# Design review: a minibinder against UPF0292 protein ENF24_05580

The target, UPF0292 protein ENF24_05580 from Methanosarcinales (possibly a single domain of it): MTAKIKDGVRRYEQIEQVLEEMRRESDCGAVIVVEGKNDVSALRNLGIRGAIKSLSGQSLLHLADTLAYDYDSVIILTDWDRKGDELSSRIAIYLQAHGTTTDTALRAWLKKLVRKDIKDVQGLDTYLLKLRQDIIKYVR

The starting design, a 63-residue minibinder: NEEEEARALKAVLERLIEAAEDSGNEQLARNLRGFIDFLDEGDDAEEVAEIARYLLRRDRRRQ

A model of the two together, with the target as the first chain:
């Protein structure tokens, strides 16, 4: 077994665990915040059933204010580039100041698992399929 | 310093891995080993610690 395949199995397992936690939190009413519409589609393909809100078509402040008003719990899942890091920090600071339960740890976990290969949430579903296919080839 | 923080966090993670294995929590042990890998790759220790604390809080809620 090559080191690359062993690394891929661990990464796949951890990504699936993060996604399962997101599904659980989403099913319990947490809203997930993403940057654009393609990110929403990727998360739906990954089995997220609850509310997803995107920044597309609105300002960061307007979205953050809406989130604080409408939701008790927010998971931030902006892209894993410099802009996404800044957006995550700014939204989290606003929400936490308003007493809204805010999660940034799941994003941080995913970032460390995928950042070498993808920077955008919209690519996550395709990336996970690729990892799974690589694992299947190994076990043959 | 950053290297000292990473070394200290790795020592904590190793003890947590041992405890997780002793209690039969194999998934937690695997996750914590992954966090050691993050530190070995040079990831920020404070971010890794944040993820680890999240995971431990989640694990307690399920127990």
């Amino acid at each position: 077994m090559t080191a690359k395949i062993k690394d891929g199995v661990r990464r796949y397992e951890q990504i699936e665990q993060v996604l399962e936690e997101m599904r659980r939190e989403s099913d319990c009413g947490a809203v997930i915040v993403v940057e654009g519409k393609n990110d929403v589609s990727a998360l739906r393909n990954l089995g997220i059933r609850g509310a997803i809100k995107s920044l597309s078509g609105q300002s960061l402040l307007h979205l953050a204010d809406t989130l604080a008003y409408d939701y008790d719990s927010v998971i931030i899942l902006t892209d894993w580039d410099r802009k996404g890091d800044e957006l995550s920090s700014r939204i989290a600071i606003y929400l936490q100041a308003h007493g809204t339960t805010t999660d940034t740890a799941l994003r941080a976990w995913l970032k460390k698992l995928v950042r070498k290969d993808i920077k955008d949430v919209q690519g996550l579903d395709t990336y996970l399929l690729k990892l799974r296919q690589d694992i299947i080839k190994y076990v043959r | 310093n950053e290297e000292e923080e990473a070394r200290a966090l790795k020592a904590v993670l190793e003890r947590l891995i041992e405890a997780a294995e002793d209690s039969g929590n194999e998934q937690l042990a695997r996750n914590l080993r992954g966090f050691i890998d993050f530190l070995d790759e040079g990831d920020d220790a404070e971010e890794v610690a944040e993820i680890a604390r999240y995971l431990l809080r989640r694990d307690r809620r399920r127990q």

The site was mostly helical. One stretch of the target, from Arg10 to Glu25, offered polar and charged side chains. Another, from Asp103 to Leu113, held a nonpolar patch of Ala105, Leu106, Ala108 and Trp109, with Lys112 beside it. The binder faced both with its second and third helices.

All structures and outcomes here came from computation, not from measurement. Each mutant was made from the baseline, meaning the best design up to that point, and compared with it.

## Helix 2 and the surface around the target's Trp109

The first mutant had leucine in place of the binder's Phe35 and methionine in place of Phe38. Both rings had rested on the target's Trp109, and Phe38 also reached Lys112 and Leu113. Against the baseline, the pair was predicted to leave a far poorer binder. No reliable bound structure emerged. Both new side chains were nonpolar, so greasiness alone seemed insufficient, and ring shape may have mattered at either position.

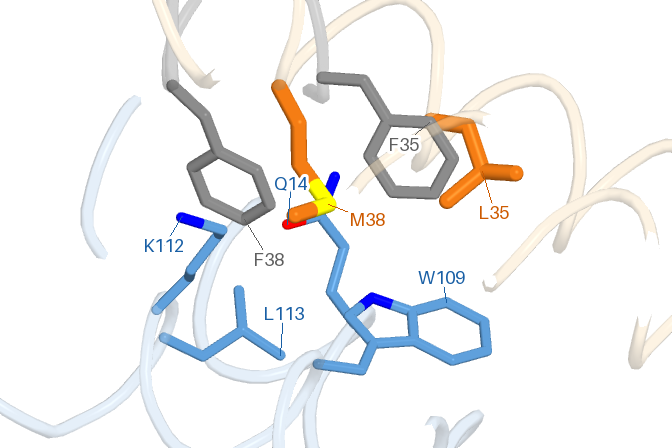
Leucine and methionine (orange) in place of the binder's Phe35 and Phe38 (gray), with the target's Trp109, Lys112 and Leu113 (blue). Each close-up shows one of several predicted models, with close polar atoms joined by dashes; a bond that most other predictions lack is treated as absent in the text.

Next came glutamate in place of the binder's Phe38 and glutamine in place of Glu47, which had formed a salt bridge with the target's Lys112. Modelled binding weakened greatly, and the binder could not be placed with confidence. A charge set against nonpolar surface and the loss of the salt bridge were both plausible causes.

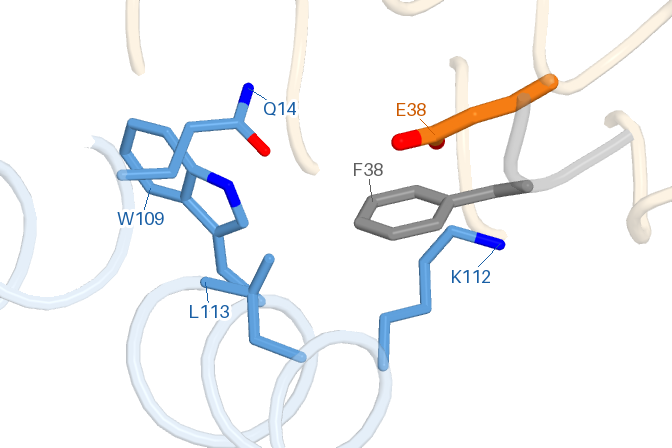
Glutamate in place of the binder's Phe38, near the target's Trp109, Lys112 and Leu113.

Histidine in place of the binder's Gln27, which lay against the target's Gln17, was combined with arginine in place of Glu41, which had no lasting partner. This mutant was predicted to associate about as readily as the baseline and was not kept. His27 still met Gln17. Arg41 hydrogen-bonded to the backbone of the target's Lys112 but also pressed against its like-charged Arg115. With other contacts coming and going along helix 3, gains and losses may have cancelled.

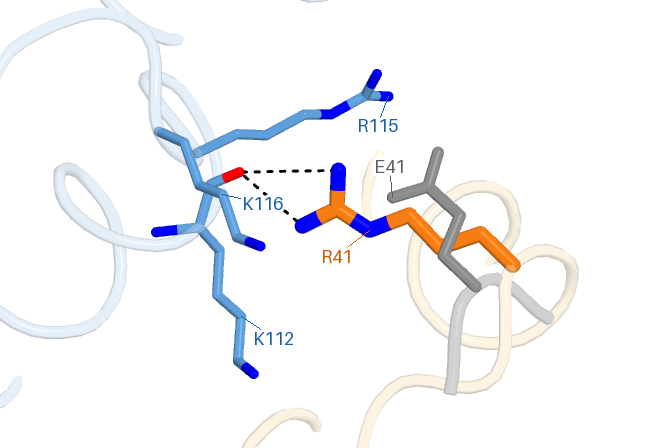
Arginine in place of the binder's Glu41, near the target's Lys112, Arg115 and Lys116.

Another mutant carried arginine in place of the binder's Glu14, away from the interface on helix 1, and tryptophan in place of Phe38, the ring against the target's Trp109, Lys112 and Leu113. The result was a better predicted binder, which became the baseline. Arg14 stayed clear of the target, while Trp38 met Trp109 and Lys112 but not Leu113. The binder's Glu50 gained a hydrogen bond to the backbone of the target's Ala105, though several helix 2 contacts lapsed. A broader ring may have suited the lysine's long side chain, but neither replacement was tested alone.

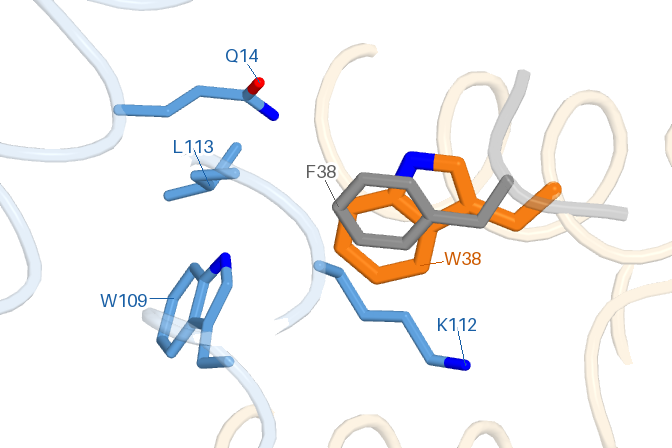
Tryptophan in place of the binder's Phe38, with the target's Trp109, Lys112 and Leu113.

Tyrosine in place of the binder's Trp38 followed, with phenylalanine in place of Glu50 and valine in place of Ile51. On the target, Trp38 had covered Trp109 and Lys112, Glu50 had hydrogen-bonded to Thr104 and Ala105, and Ile51 had touched Ala108 and Trp109. Together they sharply weakened predicted binding, leaving no dependable model of the complex. Shrinking two side chains around Trp109 could have loosened the fit, although the bulky Phe50 might also have contributed.

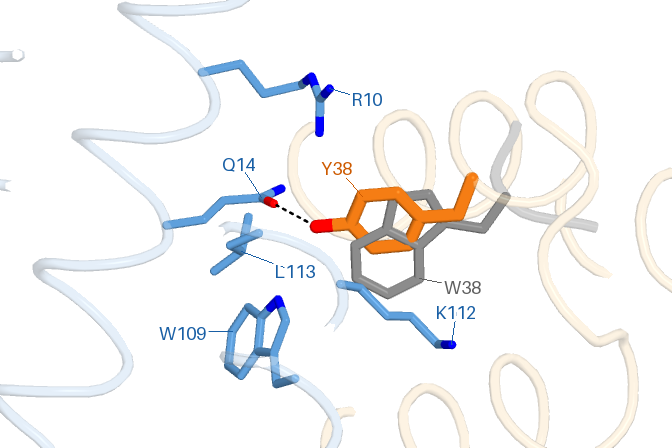
Tyrosine in place of the binder's Trp38, near the target's Trp109, Lys112 and Leu113.

## Helix 3, from the target's Ala108 to its Glu25

Glutamine in place of the binder's Arg58 was tried alone. The arginine had lain along the target's Glu21 and formed a salt bridge with it. The mutant was predicted to associate more readily and became the baseline. Gln58 still leaned on Glu21 and added a hydrogen bond to the target's Glu25. The binder's Phe35 regained contact with Trp109, while its Tyr54 lost a hydrogen bond to Glu21. A neutral amide may have fitted better with the binder's Arg61 and Arg62 and the target's Arg24 all nearby, so a salt bridge was not automatically the better option.

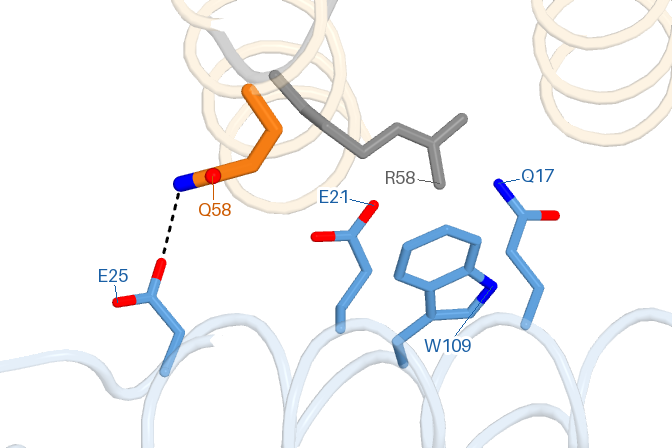
Glutamine in place of the binder's Arg58, with the target's Glu21 and Glu25.

Methionine in place of the binder's Ile51 altered a side chain seated among the target's Ala108, Trp109 and Lys112. This single replacement was predicted to leave a far poorer binder, with no convincing docked arrangement. The two residues are similar in size and both nonpolar, which suggested that the spot depended on isoleucine's particular compact, branched shape.

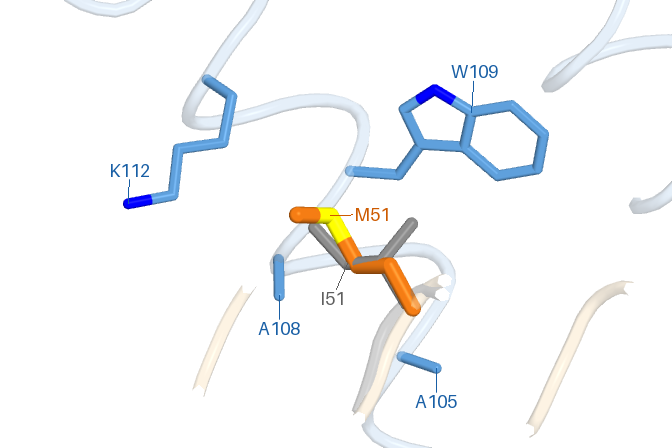
Methionine in place of the binder's Ile51, among the target's Ala108, Trp109 and Lys112.

Arginine in place of the binder's Gln27, by then only grazing the target's Gln17, came with leucine in place of Glu50, which had hydrogen-bonded to Thr104 and touched Ala105. The pair strengthened computed binding and was carried forward. Arg27 lay along Gln17 and formed a salt bridge with the target's Glu20. Leu50 gave up the hydrogen bond but stayed against Ala105. Either the new charge pair or the nonpolar cover for the alanine could have accounted for the gain.

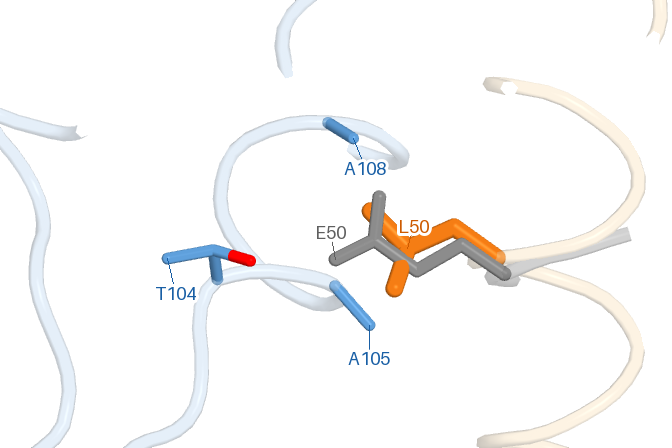
Leucine in place of the binder's Glu50, beside the target's Thr104, Ala105 and Ala108.

Threonine in place of the binder's Tyr54 was paired with arginine in place of Gln58. The tyrosine had spanned the target's Glu21, Asp103, Ala105, Leu106 and Trp109, and the glutamine had hydrogen-bonded to Glu21 and Glu25. Predicted association fell far below the baseline's, and the binder's position became uncertain. Earlier designs had docked with Arg58, so the likelier cause was threonine's inability to fill the ring's space.

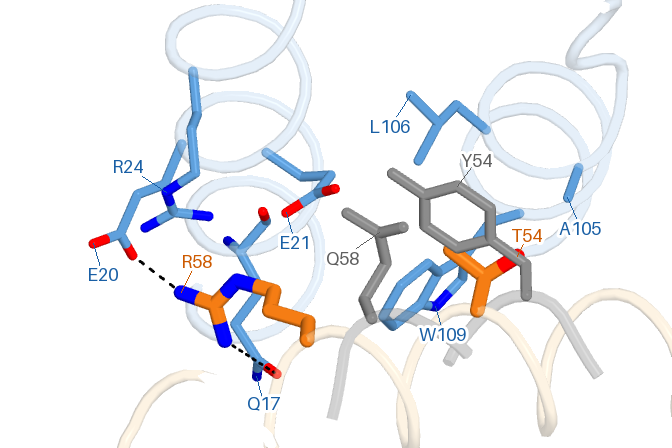
Threonine and arginine in place of the binder's Tyr54 and Gln58, near the target's Glu21, Ala105, Leu106 and Trp109.

Proline in place of the same Tyr54 accompanied leucine in place of the binder's Arg62, which had paired with the target's Glu21 while sitting near its Arg24. These were predicted to leave a much poorer binder, and no trustworthy complex was obtained. Proline removed the ring and probably disturbed helix 3, since it cannot donate a backbone hydrogen bond. The cost of changing Arg62 could not be separated out.

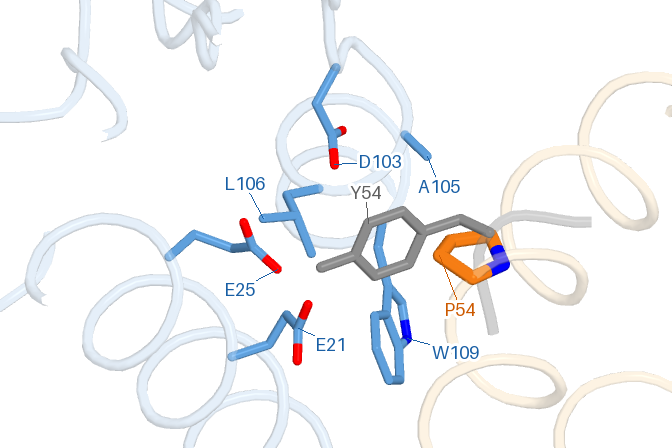
Proline in place of the binder's Tyr54, near the target's Glu21, Asp103, Ala105 and Leu106.

## Helix 1 and the rim of the interface

Valine in place of the binder's Ala8 changed a helix 1 position with no regular target contact. Modelled binding stayed about as it was, and the baseline was retained. Val8 did not reach the target either, which probably explained the indifference.

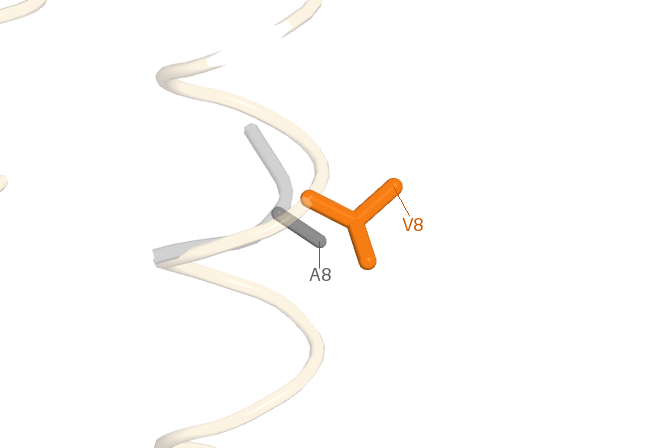
Valine in place of the binder's Ala8, with no target residue close enough to show.

The next mutant had glutamate in place of the binder's Ala19, phenylalanine in place of Leu32 and lysine in place of Arg61. Only Arg61 had engaged the target, through a salt bridge with Glu25. The mutant was predicted to associate more readily and took over as the baseline. Lys61 kept the bridge, and Glu19 and Phe32 remained off the interface. The binder's Tyr54 gained a hydrogen bond to Glu25 and lost contact with Trp109. These small shifts did not clearly explain the improvement.

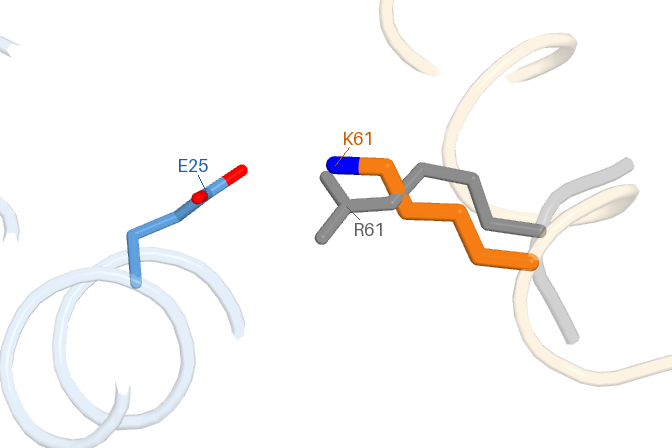
Lysine in place of the binder's Arg61, with the target's Glu25.

Glutamate was then put in place of both Arg27 and Phe35 of the binder. The arginine had met the target's Gln17 and Glu20, while the phenylalanine only brushed Trp109. The predicted result was a far poorer binder that lacked a well-defined position on the target. Glu27 would have turned attraction to Glu20 into repulsion, and Glu35 would have brought charge to a nonpolar spot, possibly upsetting the binder's own packing.

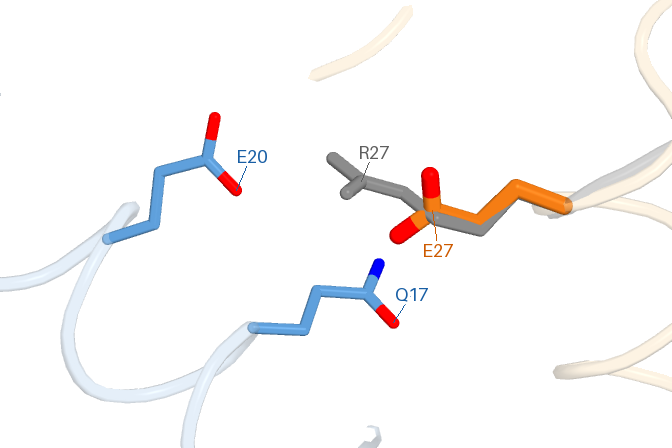
Glutamate in place of the binder's Arg27, laid onto the baseline's pose near the target's Gln17 and Glu20.

## The middle of helix 3 and its neighbours

Glutamine in place of the binder's Ile51 was joined by glutamate in place of Tyr54. The isoleucine had contacted the target's Ala108, Trp109 and Lys112. The tyrosine had touched Glu21, Asp103, Ala105 and Leu106 and hydrogen-bonded to Glu25. Computed binding weakened greatly, with no credible bound model. Polar groups likely suited the nonpolar patch badly, and Glu54 would also have faced the target's acidic side chains.

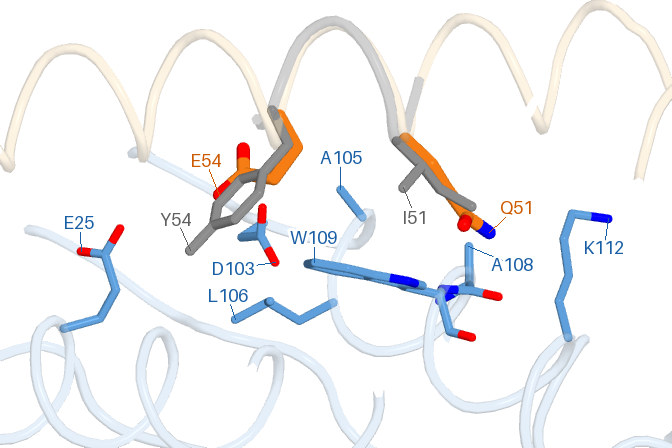
Glutamine and glutamate in place of the binder's Ile51 and Tyr54, laid onto the baseline's pose near the target's Glu25, Asp103, Leu106 and Trp109.

A further mutant had tyrosine in place of the binder's Asn31, glutamate in place of Asp44 and histidine in place of Tyr54. Asn31 had hydrogen-bonded to the target's Gln17, Asp44 had skimmed Lys112, and Tyr54 had the contacts just described. It was predicted to associate far less readily, although it still docked. Tyr31 kept the hydrogen bond and spread over the target's Glu13, Gln14 and Trp109, while Glu44 remained marginal. His54 hydrogen-bonded to Glu21 and reached Trp109 but let go of Asp103 and Glu25. The binder's Arg27 lost Gln17 and Glu20, and its Trp38 lost Trp109, so Tyr31 may have won its contacts by displacing more useful ones.

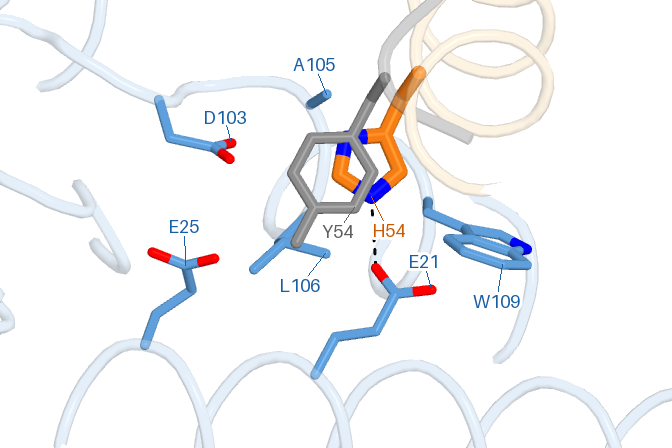
Histidine in place of the binder's Tyr54, with the target's Glu21, Ala105, Leu106 and Trp109.

Leucine in place of the binder's Ile51, the residue against the target's Ala108, Trp109 and Lys112, was tried with glutamate in place of Tyr54, the ring between Glu21 and Leu106. This was predicted to leave a much poorer binder, whose placement stayed unresolved. Keeping position 51 nonpolar did not rescue Glu54, though leucine's different branching may have carried its own cost.

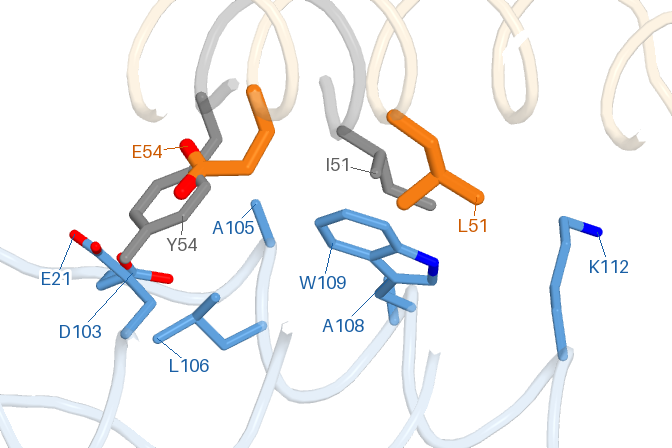
Leucine and glutamate in place of the binder's Ile51 and Tyr54, near the target's Glu21, Asp103, Ala108 and Trp109.

Aspartate in place of the binder's Asn31, the hydrogen-bond partner of the target's Gln17, came with alanine in place of Ile51, which lay against Ala108, Trp109 and Lys112. Predicted binding weakened sharply, and no reliable complex formed. Alanine probably left a gap beside Trp109, and aspartate, unlike asparagine, normally offers no side-chain hydrogen-bond donor.

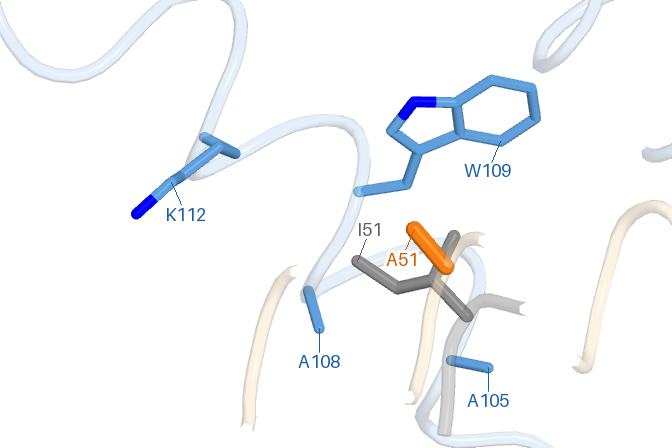
Alanine in place of the binder's Ile51, among the target's Ala108, Trp109 and Lys112.

## What this target wants from a binder

The best design was the baseline reached when Glu19, Phe32 and Lys61 joined the binder's Arg14, Arg27, Trp38, Leu50 and Gln58. It was predicted to bind far better than the start, with a confidently modelled interface.

Its sequence: NEEEEARALKAVLRRLIEEAEDSGNERLARNFRGFIDWLDEGDDAEEVALIARYLLRQDRKRQ

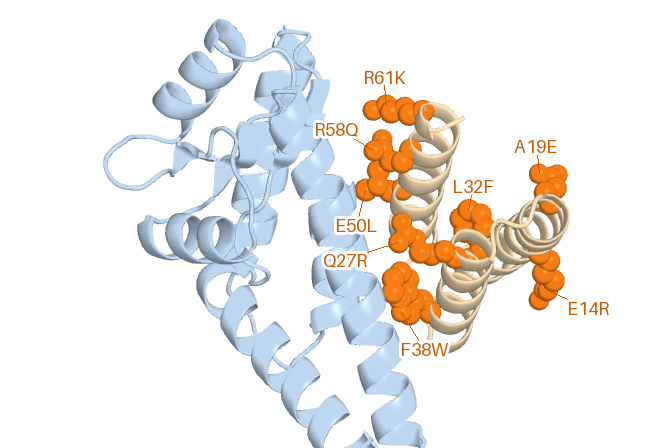
The final complex, with the target pale blue, the binder pale orange and side chains that differ from the start as orange spheres.

The predictions favored a closely fitted nonpolar centre, with the binder's Trp38, Ile51 and Leu55 around the target's Trp109, and its Leu50 and Tyr54 over Ala105. Position 38 accommodated phenylalanine or tryptophan. Every mutant that changed Ile51 or Tyr54 fared far worse, though only methionine at 51 was tested alone.

Around that centre, the models favored matched polar partners. The binder's Arg27 faced the target's Glu20, its Asn31 met Gln17, and its Asp37 paired with Arg10. Its Asp43 and Glu47 attended the target's Lys112, while its Gln58, Lys61 and Arg62 served Glu21 and Glu25. Neutral glutamine over arginine at 58 was the only gain traced to a single replacement.

The predictions argued against reshaping Ile51, shrinking Tyr54, or putting acidic side chains against the nonpolar patch or the target's own acids, and they suggested caution with added bulk at the binder's position 31.